Redesigning a nanobody against the chemotaxis protein CheX

Our target was the chemotaxis protein CheX from Rhodovulum imhoffii, possibly a single domain of it. Both the structures and the effects on binding were computed, and nothing here has been tested at the bench.

Target sequence: MAPRRSPSAPDALYCFLNAARGRPVIIDVGRVEVVDAPRMQILLCAEREWRSAGVKFRLSNCTEIFRRGASMLGVDMEIFEQEPGA

The starting binder was a nanobody, a single antibody domain that usually binds through three loops, CDR1 to CDR3. Residues are numbered straight along each chain.

Starting design: EVQLVESGGGLVRAGGSLRLSCAASLRTPSSSNNAFGWFRQDPGKEREFVAAISADGLLTSYPDSVKGRFTISKDNARNAVYLQMNNLKPEDTAVYYCAVIRSPDSSGEPYYYWGQGTQVTVSS

This is the structural model for those sequences.
Amino acid sequence: MAPRRSPSAPDALYCFLNAARGRPVIIDVGRVEVVDAPRMQILLCAEREWRSAGVKFRLSNCTEIFRRGASMLGVDMEIFEQEPGA
Amino acid sequence: EVQLVESGGGLVRAGGSLRLSCAASLRTPSSSNNAFGWFRQDPGKEREFVAAISADGLLTSYPDSVKGRFTISKDNARNAVYLQMNNLKPEDTAVYYCAVIRSPDSSGEPYYYWGQGTQVTVSS
């Protein structure tokens, strides 16, 4: 979530998610101060990919800033915060 | 051209702590997009994801098996990544590898630069 980056370089969030691809993951977003549509789209695609593989994907420490940003983008935060069914 | 050197492994009793270090020697320009990770591998098993940190240090991720006990961090000035391991258990015994994860353009084909690994042994 850098304030500036080269348009031709992959987004740091995308690279970060690749580190854990295919494995259960809980992502701490407590230091995220800006939520924008491209990064939210990356998170939504990742959640779908992990869910389709049957693998845990969660966000933790979601701040009010993060929740408000998601809400303004029309995103239901429940998909990232669904807790264990047991 | 990316060289990763792990250190800080060793023998420790259950309940103890270790701090692993990974120094990266980059000959190409640093990219704010690279991710860093720690992985571990028992003999005869698959390499297991342990921790990841985003290039800007704002995002961290852990599996349930180590969450709350392990903490990944980075020091941009020293181009180094760390893994603080607390409350170690015998099942944490493994060779620990540092990794730099790079994704060229928005393809989906990441590749990994691996260190040579450092042994961590936790005795009962």

In the starting model, CDR1 lay against the target's first helix: binder N33 packed on P10, D11 and A12, with a side-chain hydrogen bond to the backbone of P10, and A35 sat on C15 and F16. CDR2 ran beside a target strand, where T60 paired backbone to backbone with D28, while L59 and S61 covered F16 and its neighbors. CDR3 reached the helix end around Y14, N18 and A19. Framework residues helped too, with F49 on A19, A20 and R23, and D64 in a salt bridge with K56. Each variant below was made from the template, meaning the best design so far.

1. The first variant combined I53M in CDR2 with I101F and D105L in CDR3. In the template, I101 packed on target A19, I53 only brushed F16, and D105 was loosely near S8 and P10. The combination was predicted to be harmful, so the template stayed. The model gave no trustworthy placement for the new side chains, and with three mutations together the blame cannot be assigned.

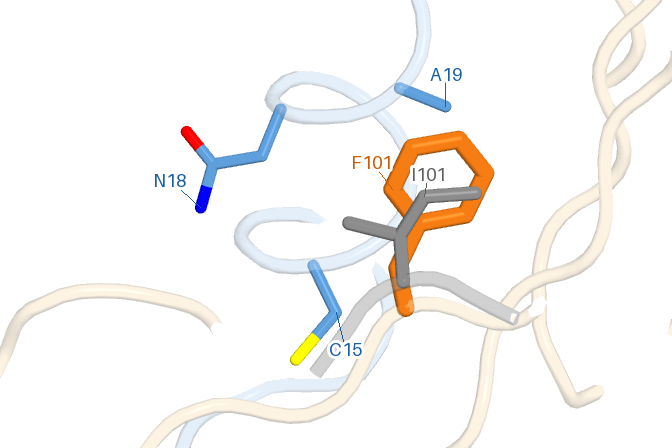
Close-up of I101F, with the old side chain in gray, the new one in orange, and target residues C15, N18 and A19 in blue. In every panel, a dashed line is a polar contact in that particular model; the text counts only contacts that most of the models share.

2. Next came S54N in CDR2 with D105L and S107A in CDR3. S54 packed on target F16, D105 sat near S8 and P10, and S107 made a hydrogen bond to Y14 through its own backbone. This set, too, was predicted to be harmful, and the template was kept. No reliable contacts could be read from the model. Alanine still has the backbone group that serine used, so the contacts do not explain the result.

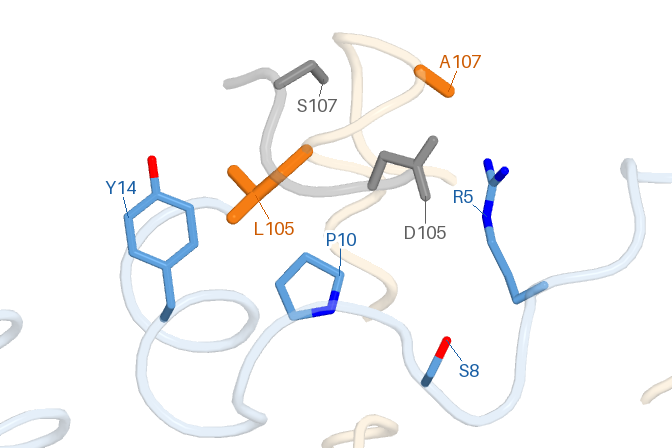
Close-up of D105L and S107A, with target residues R5, S8, P10 and Y14.

3. S30L was a single mutation in CDR1, at a position with no steady contact to the target. It was predicted to be harmful, and we went on with the same template. The leucine had no dependable modeled position. One inference is that a greasy side chain gains little where there is no target surface to cover.

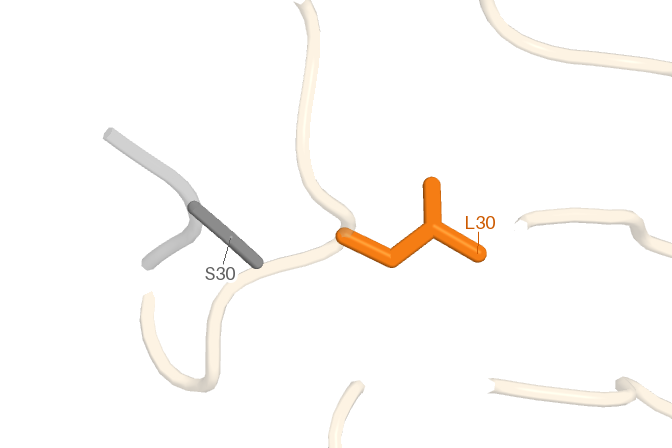
Close-up of S30L, where no target residue is close enough to be drawn.

4. This variant joined S32Y in CDR1 to G108T and P110Y in CDR3. S32 had a slight contact with A12, G108 a slight one with Y14, and P110 packed on N18. Prediction put the trio down as harmful, leaving the template unchanged. The complex was not modeled with confidence, and nothing separates the three effects.

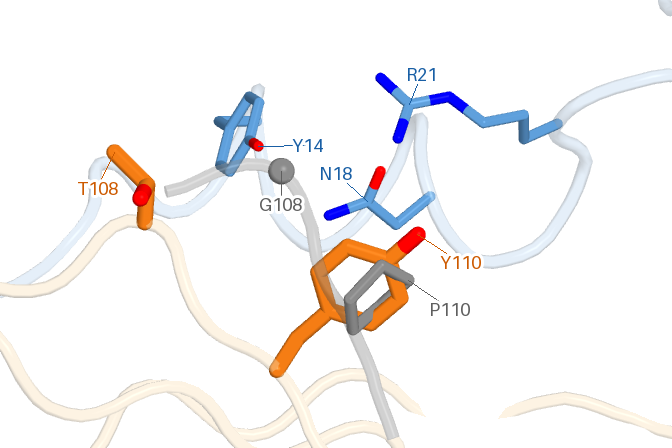
Close-up of P110Y and G108T, with target residues Y14, N18 and R21.

5. I101R changed one CDR3 residue, the isoleucine resting on target A19. The mutation was predicted to be harmful, and I101 remained in the template. No settled contacts emerged for the arginine. Its long, charged side chain probably suits a spot beside a small, apolar alanine poorly.

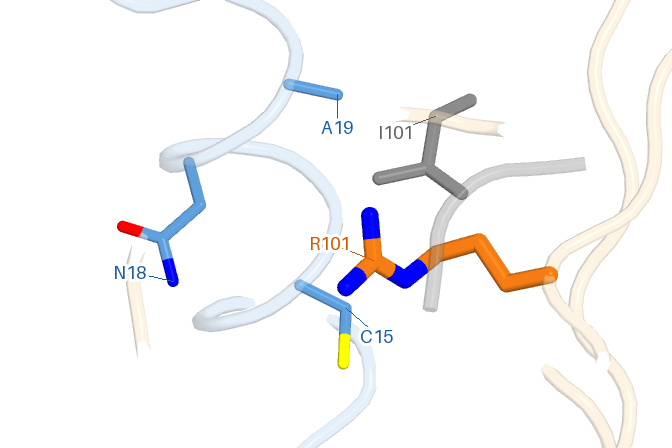
Close-up of I101R, with target residues C15, N18 and A19.

6. S103F, also in CDR3, replaced a serine that packed on Y14 and C15 and hydrogen-bonded to N18. This was predicted to be harmful, so serine stayed. The ring's placement was uncertain. Phenylalanine has no polar group on its side chain, which may be a poor match for this partly polar spot.

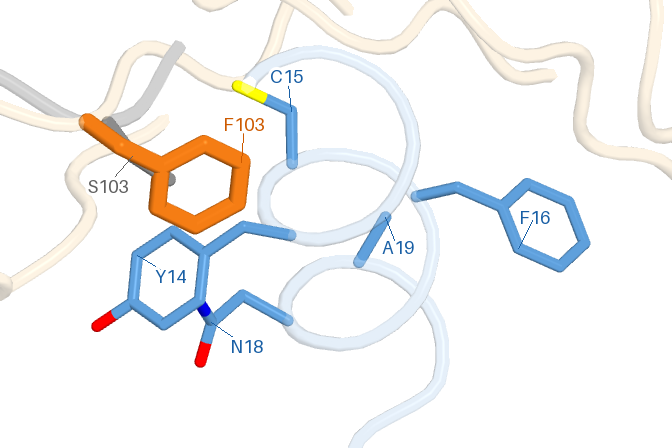
Close-up of S103F, with target residues Y14, C15, F16, N18 and A19.

7. N33Y went into CDR1, where asparagine packed on P10, D11 and A12 and its side chain hydrogen-bonded to the backbone of P10. The prediction was harmful, and the template kept its asparagine. The model offered no firm view of the new contacts. Tyrosine is much larger, and may not fit where asparagine lay close to the helix.

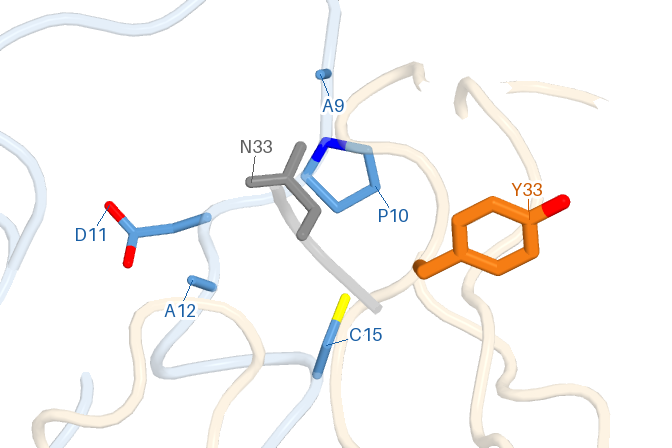
Close-up of N33Y, with target residues A9, P10, D11, A12 and C15.

8. L58I in CDR2 was combined with I101L and S106T in CDR3. L58 packed on target R31, I101 on A19, and S106 lightly touched Y14. Together they were predicted to be harmful, and none was carried forward. These are all modest changes in shape or size, the modeled interface was unclear, and the contacts do not say which one mattered.

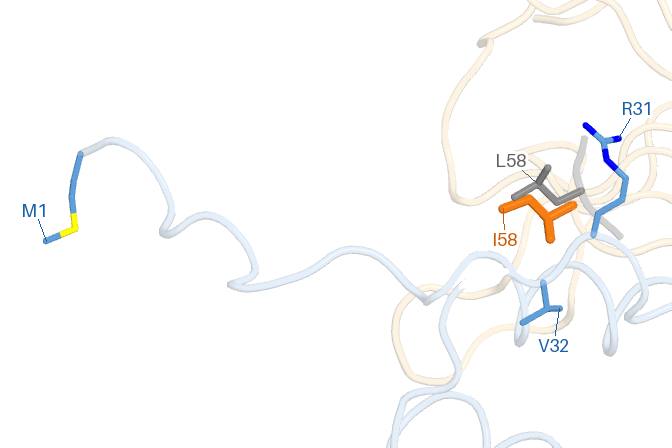
Close-up of L58I, with target residues M1, R31 and V32.

9. D56N in CDR2 was tried with G108K and P110D in CDR3. D56 had no steady target contact, G108 only skimmed Y14, and P110 packed on N18. As a set they were predicted to be harmful, and the template held. The mutations altered charge at all three positions, but without a confident model we cannot tell which change counted.

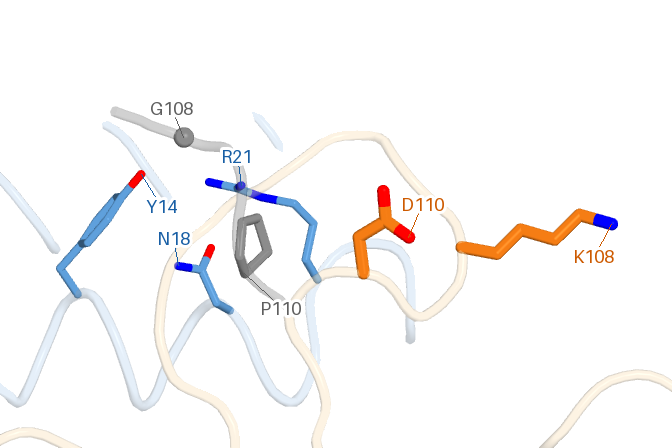
Close-up of P110D and G108K, with target residues Y14, N18 and R21.

10. I101V returned to the CDR3 residue on A19, trimming isoleucine by one carbon. It was predicted to be strongly helpful, and V101 entered the template. Valine packed on both N18 and A19, and the backbone of G57 gained a hydrogen bond to R31. The side-chain hydrogen bond from N33 to the P10 backbone was lost, as was the S103 bond to N18. A slightly smaller apolar side chain may simply fit better here.

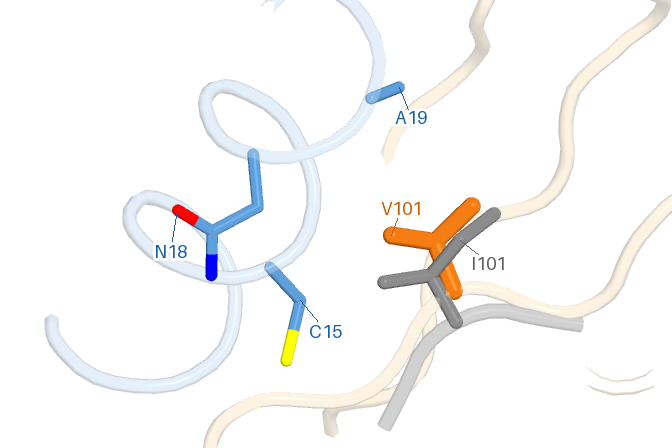
Close-up of I101V, with target residues C15, N18 and A19.

11. D56L was made in CDR2. In the new template, D56 packed on target S8 and hydrogen-bonded to both its side chain and its backbone. The mutation was predicted to be strongly harmful, and D56 was retained. The leucine could not be placed reliably, but its side chain cannot hydrogen-bond, so those links to S8 would be lost, a likely reason for the drop.

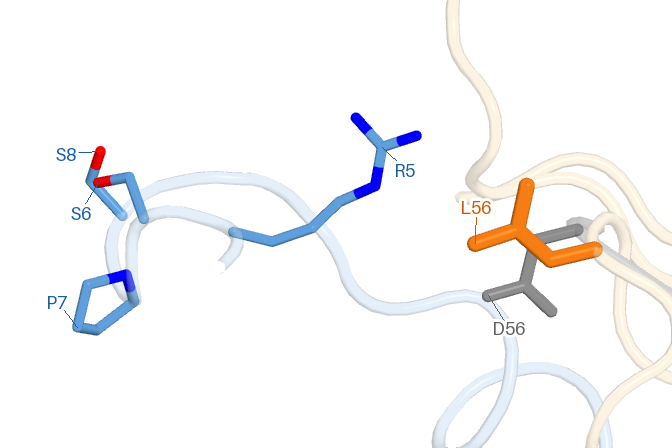
Close-up of D56L, with target residues R5, S6, P7 and S8.

12. S32L and N33Y in CDR1 were paired with Y111N in CDR3. N33 packed on D11 and A12, while S32 and Y111 had no steady contact. The combination was predicted to be strongly harmful, and the template did not move. Here the binder shifted on the target. None of the three new residues held a steady contact, and S54 and L59 came away from F16. D56 formed a salt bridge with R39, evidently not enough to compensate. Losing the N33 contacts may have contributed, though the mutations were not separated.

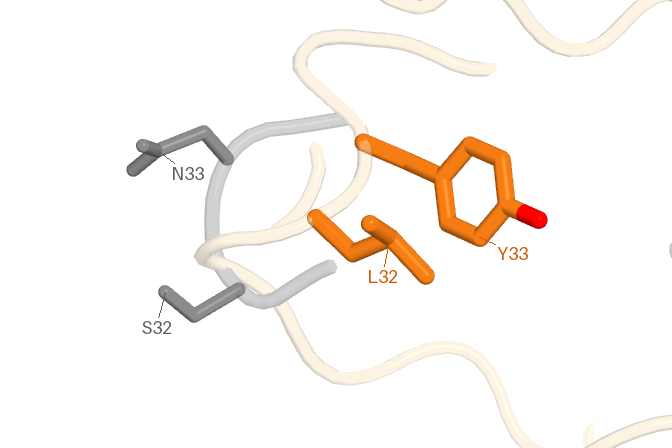
Close-up of N33Y and S32L, where no target residue is close enough to be drawn.

13. P110F tested CDR3 at a proline that, in this template, had no steady target contact. It was predicted to be strongly harmful, so proline stayed. The phenylalanine had no confident position, and the contacts offer no explanation.

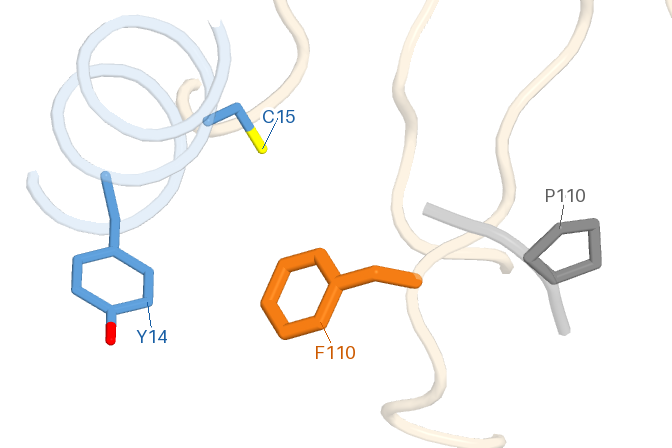
Close-up of P110F, with target residues Y14 and C15.

14. S103R placed an arginine in CDR3 where serine made only light contact with C15 and N18. Alone, it was predicted to be strongly harmful, and S103 was kept. No clear contacts were modeled for the arginine, so the cause remains open.

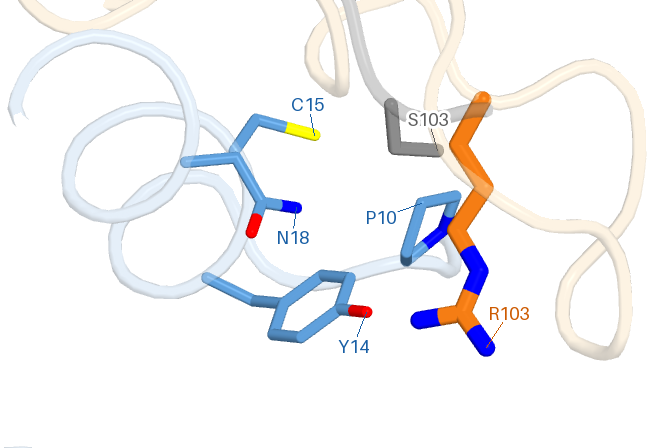
Close-up of S103R, with target residues P10, Y14, C15 and N18.

15. This variant combined L58I in CDR2 with S103R and Y112K in CDR3. L58 packed on P7 and R31, S103 lightly touched C15 and N18, and the Y112 side chain hydrogen-bonded to the backbone of N18. The trio was predicted to be helpful, and all three joined V101 in the template. I58 now packed on R31 and V32, and R103 packed on D11 and C15 while forming a salt bridge with D11. K112 had only a light touch on N18 and A19. The pairing of opposite charges at R103 and D11 is a plausible source of the gain, but S103R had failed alone, so its companions may matter.

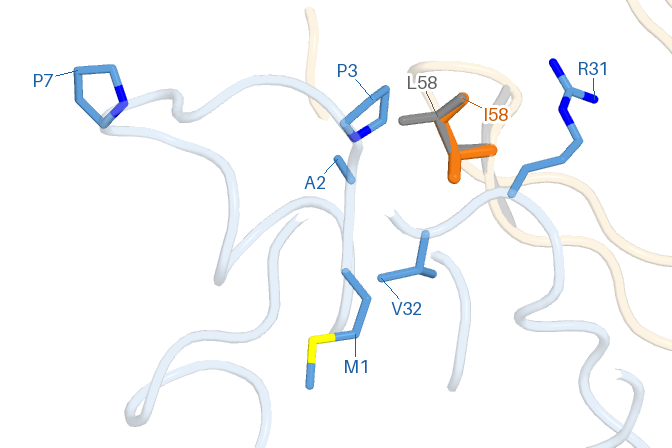
Close-up of L58I, with target residues M1, A2, P3, P7, R31 and V32.

16. N33S in CDR1 came with Y111K and K112Y in CDR3, the last restoring the original tyrosine. N33 hydrogen-bonded to S8 and packed on D11 and A12, Y111 packed on N18, and K112 lightly touched N18 and A19. This set was predicted to be harmful, and the template stood. S33 kept only D11, and K111 had no steady contact. Y112 did hydrogen-bond to N18, but the R102 backbone bond to N18 disappeared. The lost contacts may outweigh the regained ones, with no single mutation to blame.

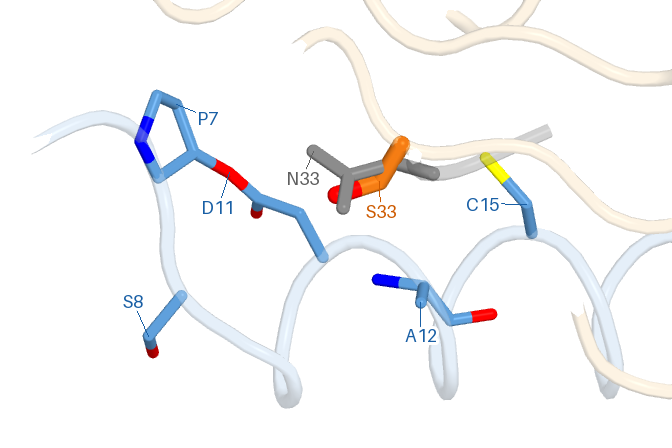
Close-up of N33S, with target residues P7, S8, D11, A12 and C15.

The best design overall was therefore the template from variant 15, carrying L58I, I101V, S103R and Y112K. It was predicted to bind far better than the starting design.

Final design: EVQLVESGGGLVRAGGSLRLSCAASLRTPSSSNNAFGWFRQDPGKEREFVAAISADGILTSYPDSVKGRFTISKDNARNAVYLQMNNLKPEDTAVYYCAVVRRPDSSGEPYKYWGQGTQVTVSS

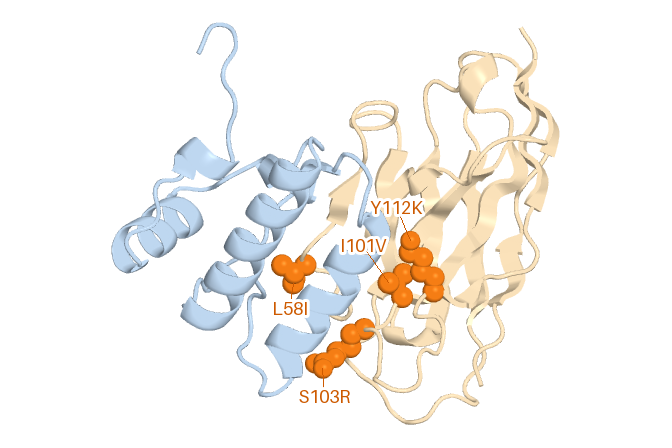
The whole final complex, with the target in pale blue, the binder in pale orange, and the side chains that differ from the start as orange spheres.

What does this target seem to want? The predictions favor a compact apolar residue at binder position 101, against N18 and A19. Valine did best there, arginine did poorly alone, and phenylalanine and leucine appeared only in losing combinations. At 103, they favor arginine facing the acidic D11, but only alongside I58 and K112, since arginine alone and phenylalanine both fared badly. Lysine at 112 is supported only as part of that set.

In CDR1, asparagine at 33 is the safest choice: tyrosine was harmful alone, and serine appeared in a losing set. In CDR2, L59 and S61 cover F16 and T60 pairs with D28. These contacts, like the D64 salt bridge with K56, were never tested by mutation but are worth preserving. The predictions also favor keeping the acid at 56, though its S8 contact is absent from the final model, and the proline at 110. Leucine is best avoided at 30 and 56, and phenylalanine at 110. Leucine at 105 lost twice, but always in company, so that warning is weaker.